Changing an antibody's interface with a DsbE family protein

The surface our antibody covers takes in a short stretch of helix, the neighbouring strands and several loops, with charged side chains scattered among aromatic and aliphatic ones. It belongs to a DsbE family thiol:disulfide interchange protein from Aeromonas, and the binder is an antibody Fv. Every structure and outcome here is a computer prediction, untested by experiment.

Target: LKGVPFVLNVWASWCPNCRAEHPLLAELAGTVPLYGLNYRDKGEAARAWLELAGNPYRAVLADPDGRLALELGVYGTPETYLFDADGTLLTRHTGELTKEVWQRQFAPLLA

Starting design: VH: QVQLQQSGPELVRPGASVKMSCKASGYRFTRYYMHWVKQRPGQALEWIGMIDPLNGQTTLNQKFRGKATLNVDKSSNTAYMQLSSLTSEDSAVYYCARLTREEAYWGQGTTLTVSS VL: DIQMTQSPASLSASVGETVTITCRASENIYDYLTWYQQKQGKSPQLLVYNADRLAEGVPSRFSGSGSGTQFSLKINSLQPEDFGGYFCQHHNSFPPTFGGGTKLEVK

The predicted pose of the binder on its target:
């Protein structure tokens, strides 16, 4: 992950707003490295959702008990985090990611 | 350990403004949202809003838009809430809290009394 | 906003008794329900998160249950230190909202 900025998306297969933002995540995966943190989910359900909807993530970290999310300060799902090339957190958004939020809050930090 | 130390009680007149503080220690201040909650006797607690100490961005309960303004000072690990145009409805105990779905740390509360 | 309806508003019980407090949500909140204890004049203290998980240090006589719209907090074999206030909160959406509370008093 070093050497380039990247996005971490906190999601679950049971999360409706995570499903709603999925098309945007698929679009963004072509422009920025995108990783998933699968929050308090069953691996089978998570894999089934990604097979159905497409997997936009370069890798998915399982977090079945929510412990990684707690260490990151995650409030809930979905959340989207932008890190710089050194792994420093630049910004985050709680709730469904939209194109408007991306253009206002995330895209300028990638320029 | 995680501690949230709030400023002392306030007695103010209607129409004034007040600014209260919440100093955090025992964790990385910018990693977690800081929440504010209002508690009046005989009523359910009300979530006022939260602030991201990393970038200063806020999410407010619609009921408190125009009433509450949230800020942080990263250099002192302190969150602030200002309440404006005070009325007797604003008399309450106000808490800051570091809340996630699995953990909760609360300050000791700041009592605000709005009296003519 | 999601409304949280908590009952009863007050409850009298003796040491050693078992009590149950309930919360109902106006819409599905899955398991995103938290129970707090609050002694008079003190800050809330976390008891149960995610509907049925005990917070660290909470005695096993406390238990939470439920999902969707109906939730319960049960206290087995009440101890003197258990008397005080209890309330629920959901974290499913913004704004998170709270139940009206239950005052547990010694009989």
């Amino acid at each position: 992950l070093k050497g380039v900025p990247f996005v971490l998306n906190v999601w679950a297969s049971w999360c409706p707003n995570c499903r709603a933002e999925h098309p945007l995540l698929a679009e963004l995966a072509g422009t920025v490295p995108l990783y998933g943190l699968n929050y308090r989910d069953k691996g089978e359900a998570a894999r089934a959702w990604l097979e159905l909807a497409g997997n936009p993530y370069r890798a998915v970290l399982a977090d079945p008990d929510g412990r990684l999310a707690l260490e990151l300060g995650v409030y809930g799902t979905p959340e989207t985090y932008l890190f710089d090339a050194d792994g420093t957190l630049l910004t985050r958004h709680t709730g469904e990611l939209t194109k408007e939020v991306w253009q206002r809050q995330f895209a300028p930090l990638l320029a | 350990q995680v501690q949230l130390q709030q400023s002392g009680p306030e007695l103010v007149r209607p129409g004034a403004s007040v600014k209260m503080s919440c100093k955090a220690s025992g964790y990385r201040f910018t990693r977690y949202y800081m929440h504010w909650v209002k508690q009046r006797p005989g009523q359910a607690l009300e979530w006022i809003g939260m602030i991201d100490p990393l970038n200063g961005q806020t999410t407010l309960n619609q009921k408190f838009r125009g009433k509450a303004t949230l800020n942080v000072d990263k250099s002192s690990n302190t969150a602030y809430m200002q309440l404006s145009s005070l009325t007797s409805e604003d008399s309450a105990v106000y808490y800051c809290a570091r809340l996630t779905r699995e953990e909760a740390y609360w300050g000791q509360g700041t009592t605000l009394t709005v009296s003519s | 906003d999601i409304q949280m309806t908590q009952s009863p508003a007050s409850l009298s019980a003796s040491v050693g008794e078992t009590v149950t407090i309930t919360c109902r949500a106006s819409e599905n909140i899955y398991d995103y329900l938290t129970w707090y204890q609050q002694k008079q004049g003190k800050s809330p203290q976390l008891l149960v998160y995610n509907a049925d998980r005990l917070a660290e240090g909470v005695p096993s006589r406390f238990s939470g249950s439920g999902s969707g719209t109906q939730f319960s907090l049960k206290i087995n074999s009440l101890q003197p230190e258990d008397f005080g206030g209890y309330f629920c909160q959901h974290h499913n959406s913004f704004p998170p909202t709270f139940g009206g509370g239950t005052k547990l008093e010694v009989k």

Numbering runs sequentially along each chain, not by an antibody scheme. Binder residues are labelled heavy or light, and all others belong to the target. Each trial alters the current lead, the best design so far, and is compared with it.

Trial 1. With light F94->Y, the predicted interaction suffers greatly. The original phenylalanine, in CDR-L3, rests against the target's Y75 and T94. The variant cannot be placed reliably, so we have no new contacts to read. Perhaps the added hydroxyl finds neither room nor a partner here. We keep the starting design.

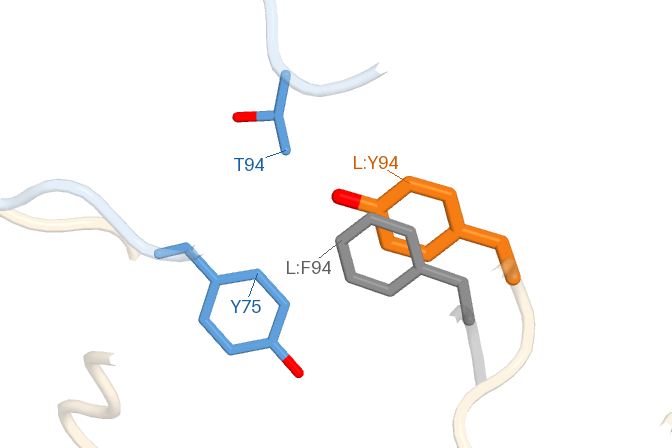
Light F94->Y beside target Y75 and T94, with the old side chain gray, the new one orange and target residues blue. Throughout, dashed lines are the polar contacts of just the one model drawn; the text follows the consensus of the predictions, so the two can differ.

Trial 2. Heavy Y33->R is predicted to bind far better than the current lead. In CDR-H1, the tyrosine lies against Y75 and R92 and hydrogen-bonds to T94. Arginine gives up Y75, keeps the other two, and adds a salt bridge to E79 and hydrogen bonds to Y81 and the G73 backbone. These new partners plausibly outweigh having the positive R92 so close. Nearby, heavy L54 gains contact with R92, and heavy Q57 trades Q105 for hydrogen bonds to H93 and the T94 backbone. This becomes the current lead.

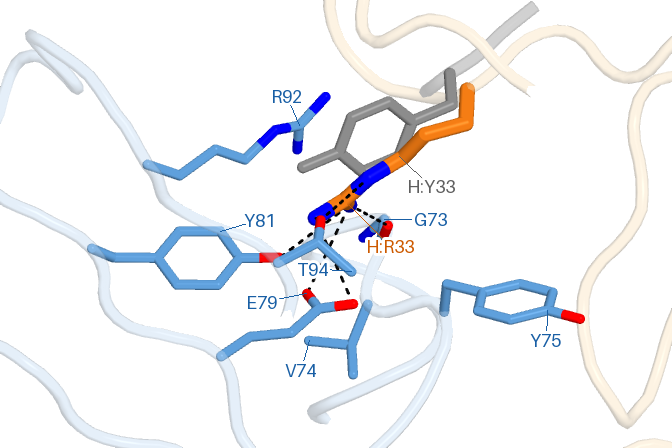
Heavy Y33->R with target G73, Y75, E79, Y81, R92 and T94.

Trial 3. If we introduce heavy L99->I, expected binding stays about the same. Either side chain only grazes Y75 from CDR-H3, which may be why moving a branch matters little, even though heavy M50 loses its contact with Y75. We leave the change behind.

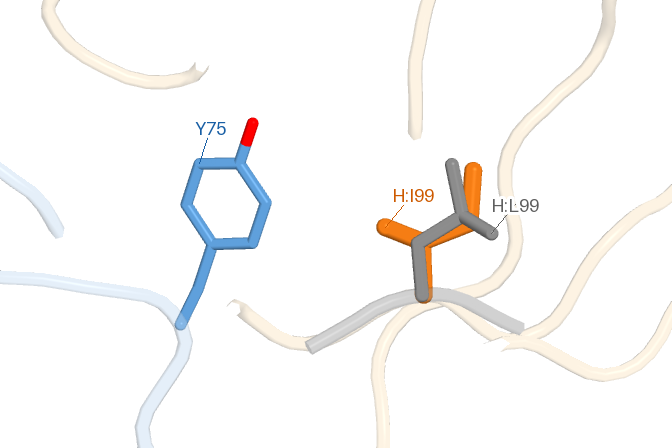
Heavy L99->I beside target Y75.

Trial 4. Heavy Y32->R together with light F94->I likely makes a much poorer binder. The arginine preserves the tyrosine's hydrogen bond to the L70 backbone and its contact with G73. The isoleucine still meets Y75 but no longer reaches T94, and light N50 loses its hydrogen bond to R40. Giving up two aromatic rings may loosen the fit, but we cannot divide the blame. Neither change is kept.

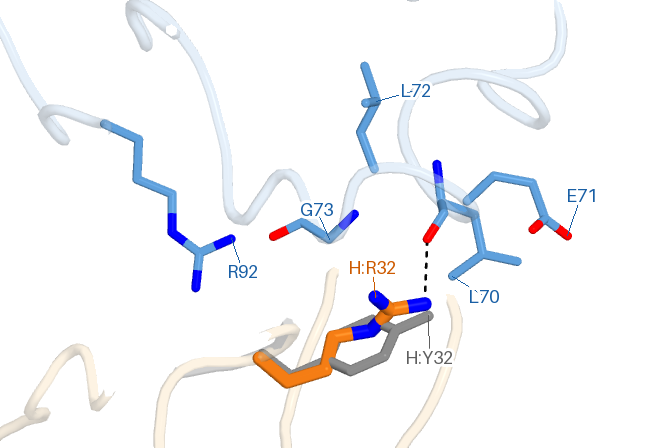
Heavy Y32->R with target L70, E71, L72, G73 and R92.

Trial 5. Next is heavy H35->R, probably far looser than the current lead. Both residues contact Y75 from CDR-H1, so the visible losses lie elsewhere: heavy Y32 and heavy T100 let go of L70, and heavy E102 loses its hydrogen bond to Y39. The long, charged side chain may be pushing neighbouring loops out of position. Histidine stays.

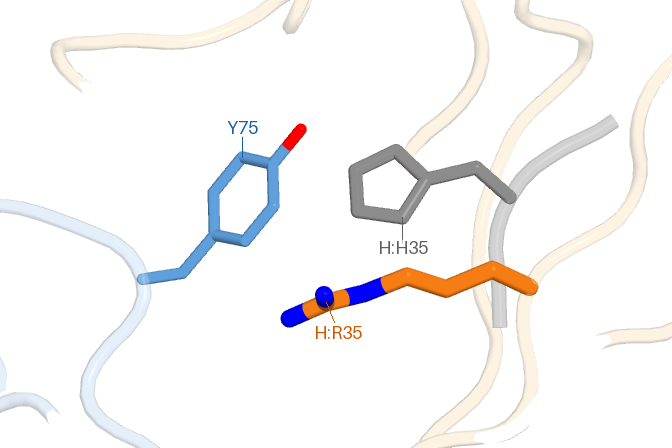
Heavy H35->R beside target Y75.

Trial 6. Under heavy D52->G, the modelled interaction suffers badly. This CDR-H2 aspartate lies against R92 and forms a salt bridge with it, and the glycine variant yields no dependable complex. The negative charge may both hold R92 and make it a tolerable neighbour for heavy R33. We keep the aspartate.

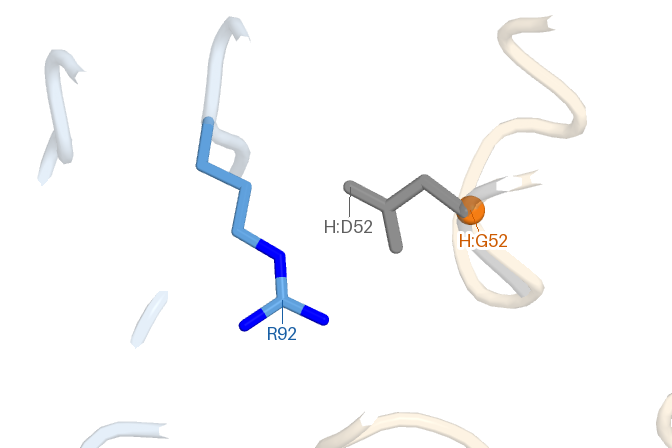
Heavy D52->G, laid onto the earlier design's pose, beside target R92.

Trial 7. The prediction for heavy Y32->W with heavy L54->M falls below the current lead. Tryptophan retains the contacts with the L70 backbone and G73. Methionine, in CDR-H2, adds L90 to the leucine's partners L89, T91 and R92. Yet heavy T100 comes away from L70, and light N50 loses its hydrogen bond to R40. Extra reach in one place may cost fit in another, though either change could be responsible. Both are dropped.

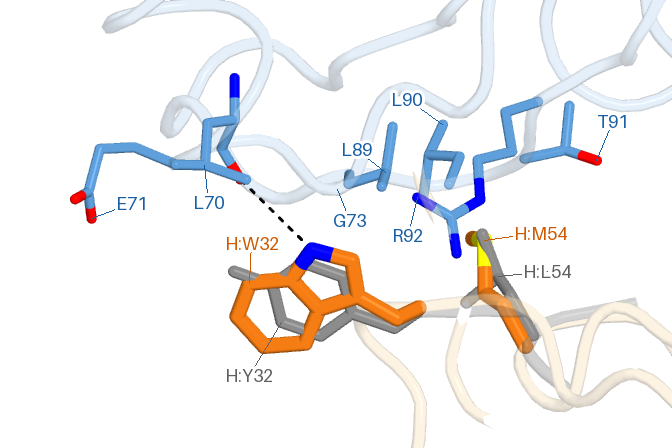
Heavy L54->M and heavy Y32->W with target L70, G73 and L89 through R92.

Trial 8. If heavy R31->I and light Y30->R go in together, predicted binding improves. The heavy chain's arginine, in CDR-H1, hydrogen-bonds to the E71 backbone and leans on L72. Isoleucine loses both, keeping only the main-chain hydrogen bond to R92. In CDR-L1, the new arginine settles against W14, which the tyrosine hardly reaches, while light N50 loses some packing with R40. A positive side chain can pair well with a tryptophan ring, and removing a positive charge near R92 might also help, but neither change is tested alone. Both enter the current lead.

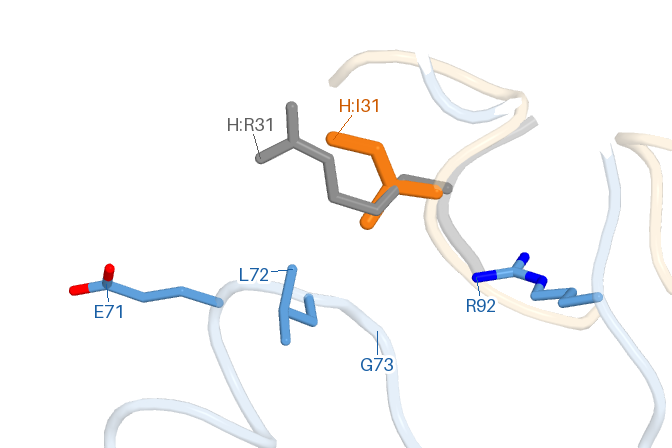
Heavy R31->I with target E71, L72, G73 and R92.

Trial 9. Heavy R33->G plus heavy D52->Y likely gives a far weaker binder. The pair removes the salt bridges to both E79 and R92, along with the arginine's hydrogen bonds, and no credible binding arrangement emerges. That fits trial 6, where losing the aspartate alone is already very costly. The current lead stands.

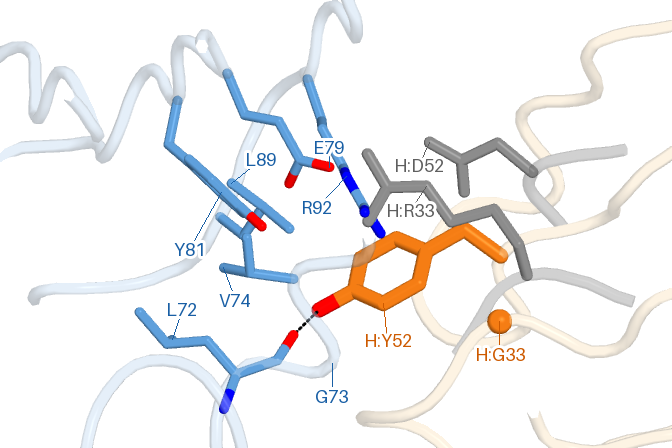
Heavy R33->G and heavy D52->Y with target G73, E79, Y81, L89 and R92.

Trial 10. Now take heavy R33->N with light R30->M, probably much looser than the current lead. Methionine maintains the contact with W14. Asparagine, short and neutral, only brushes Y75, R92 and T94, losing the links to E79 and G73. Heavy M50, heavy L54 and heavy Q57 also shed contacts, while heavy R101 gains G76 and light N50 regains packing with R40. Suspicion falls on the asparagine, though this pair cannot settle it. We keep neither.

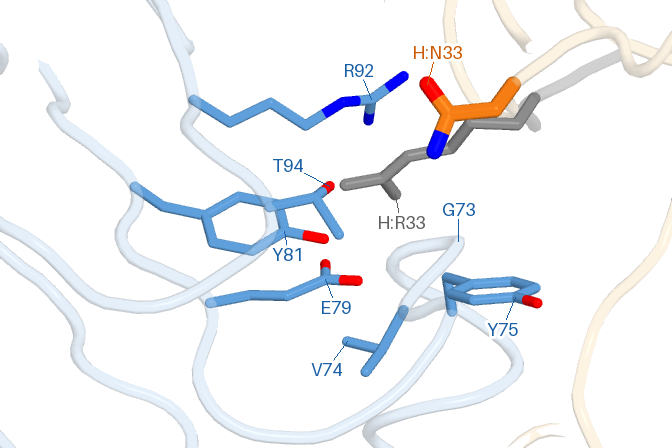
Heavy R33->N with target G73, Y75, E79, R92 and T94.

Trial 11. With heavy R33->F and heavy R101->Q, the computed interaction suffers severely. Phenylalanine sits against Y75 and R92, much as the original tyrosine does, but cannot make the arginine's salt bridge or hydrogen bonds. In CDR-H3, glutamine stays against Y39 and adds hydrogen bonds to it and to the Y75 backbone. These apparently cannot offset the losses, which extend to heavy L54 and heavy Q57. Both changes are set aside.

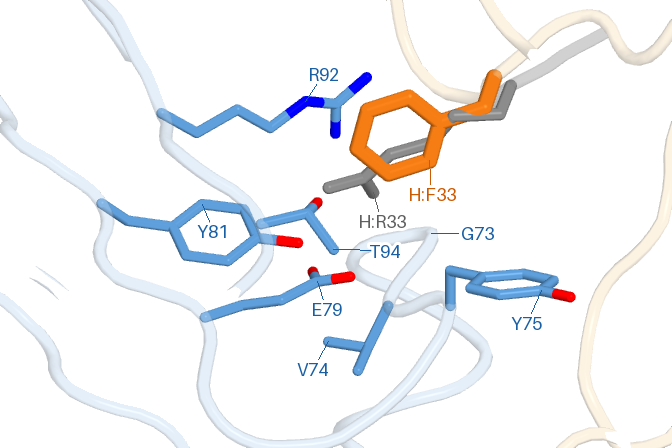
Heavy R33->F among target G73, Y75, E79, R92 and T94.

Trial 12. Heavy R33->N alone is predicted to land far below the current lead. Again the asparagine only skims Y75, R92 and T94, the E79 salt bridge disappears, and heavy M50 and heavy L54 lose contact with Y75 and R92 respectively. This change is therefore enough to account for trial 10, leaving the effect of light R30->M unknown. Arginine stays.

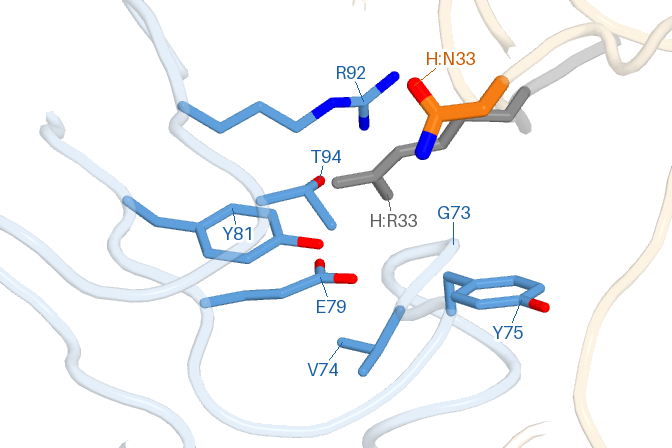
Heavy R33->N beside target G73, E79, Y81, R92 and T94.

Trial 13. If heavy R33->N is combined with heavy Q57->D, expected binding is greatly impaired. This time the asparagine hydrogen-bonds to T94, but E79 and G73 remain out of reach. The CDR-H2 aspartate keeps the glutamine's hydrogen bond to H93 and touches Q105, while losing the hold on T94. One hydrogen bond seems a poor substitute for the arginine's network. The current lead is unchanged.

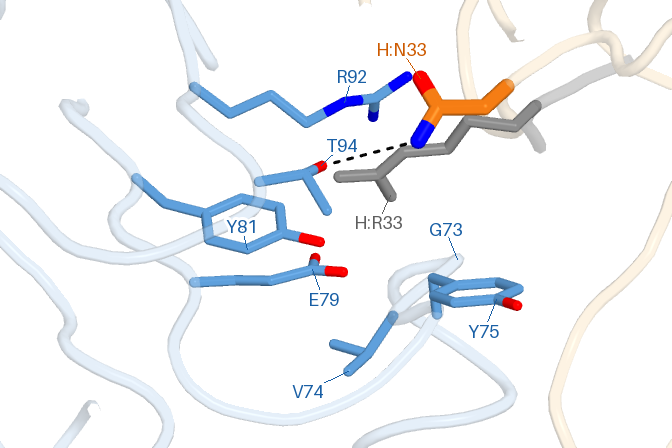
Heavy R33->N with target G73, V74, E79, R92 and T94.

Trial 14. Light Y32->F likely makes a better binder. The CDR-L1 tyrosine rests on W14, and phenylalanine keeps that contact while also packing against R40. The hydroxyl has no evident hydrogen-bond partner on the target, so removing it may let the ring sit more closely. This becomes the current lead.

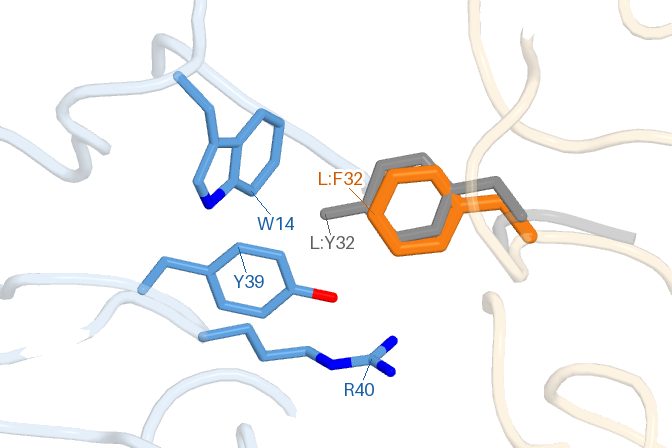
Light Y32->F with target W14, Y39 and R40.

Trial 15. Consider heavy Y32->S, probably looser than the current lead. Serine loses the hydrogen bond to the L70 backbone and the contact with G73, and merely grazes R92. Heavy T100 and heavy E103 leave L70, although heavy E102 moves onto it, and heavy M50 leaves T94. Serine seems too short to span this gap, so tyrosine stays.

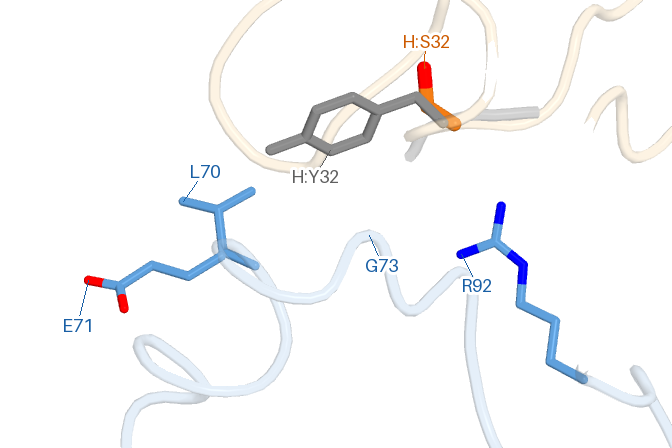
Heavy Y32->S with target L70, E71, G73 and R92.

The best design is the one from trial 14, carrying heavy R31->I, heavy Y33->R, light Y30->R and light Y32->F. It has a confidently modelled interface and is predicted to bind far better than the start.

Final design: VH: QVQLQQSGPELVRPGASVKMSCKASGYRFTIYRMHWVKQRPGQALEWIGMIDPLNGQTTLNQKFRGKATLNVDKSSNTAYMQLSSLTSEDSAVYYCARLTREEAYWGQGTTLTVSS VL: DIQMTQSPASLSASVGETVTITCRASENIRDFLTWYQQKQGKSPQLLVYNADRLAEGVPSRFSGSGSGTQFSLKINSLQPEDFGGYFCQHHNSFPPTFGGGTKLEVK

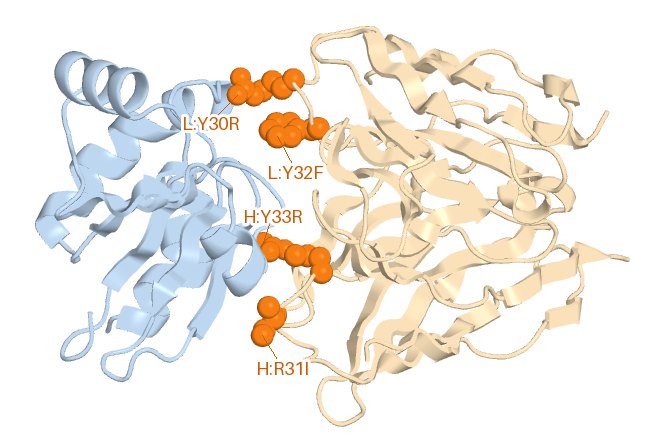
The final complex, with the target pale blue, the binder pale orange and side chains that differ from the start as orange spheres.

So what does this target want? Above all, the predictions favor a pair of complementary charges: heavy R33 reaching E79 and hydrogen-bonding to G73, Y81 and T94, and heavy D52 pairing with R92. Around them, they favor heavy Y32 reaching the L70 backbone, a compact heavy H35 against Y75, and light F94 against Y75 and T94. At W14 and R40, they favor phenylalanine at light 32. Light R30 and heavy I31 are supported only as a pair, and heavy 99 accepts leucine or isoleucine.

The predictions argue against a short or neutral side chain at heavy 33, removing the acid at heavy 52, arginine at heavy 35, serine at heavy 32 and an added hydroxyl at light 94. They also warn us to look beyond the changed residue, since a side chain can keep its own contacts while others across the interface slip away.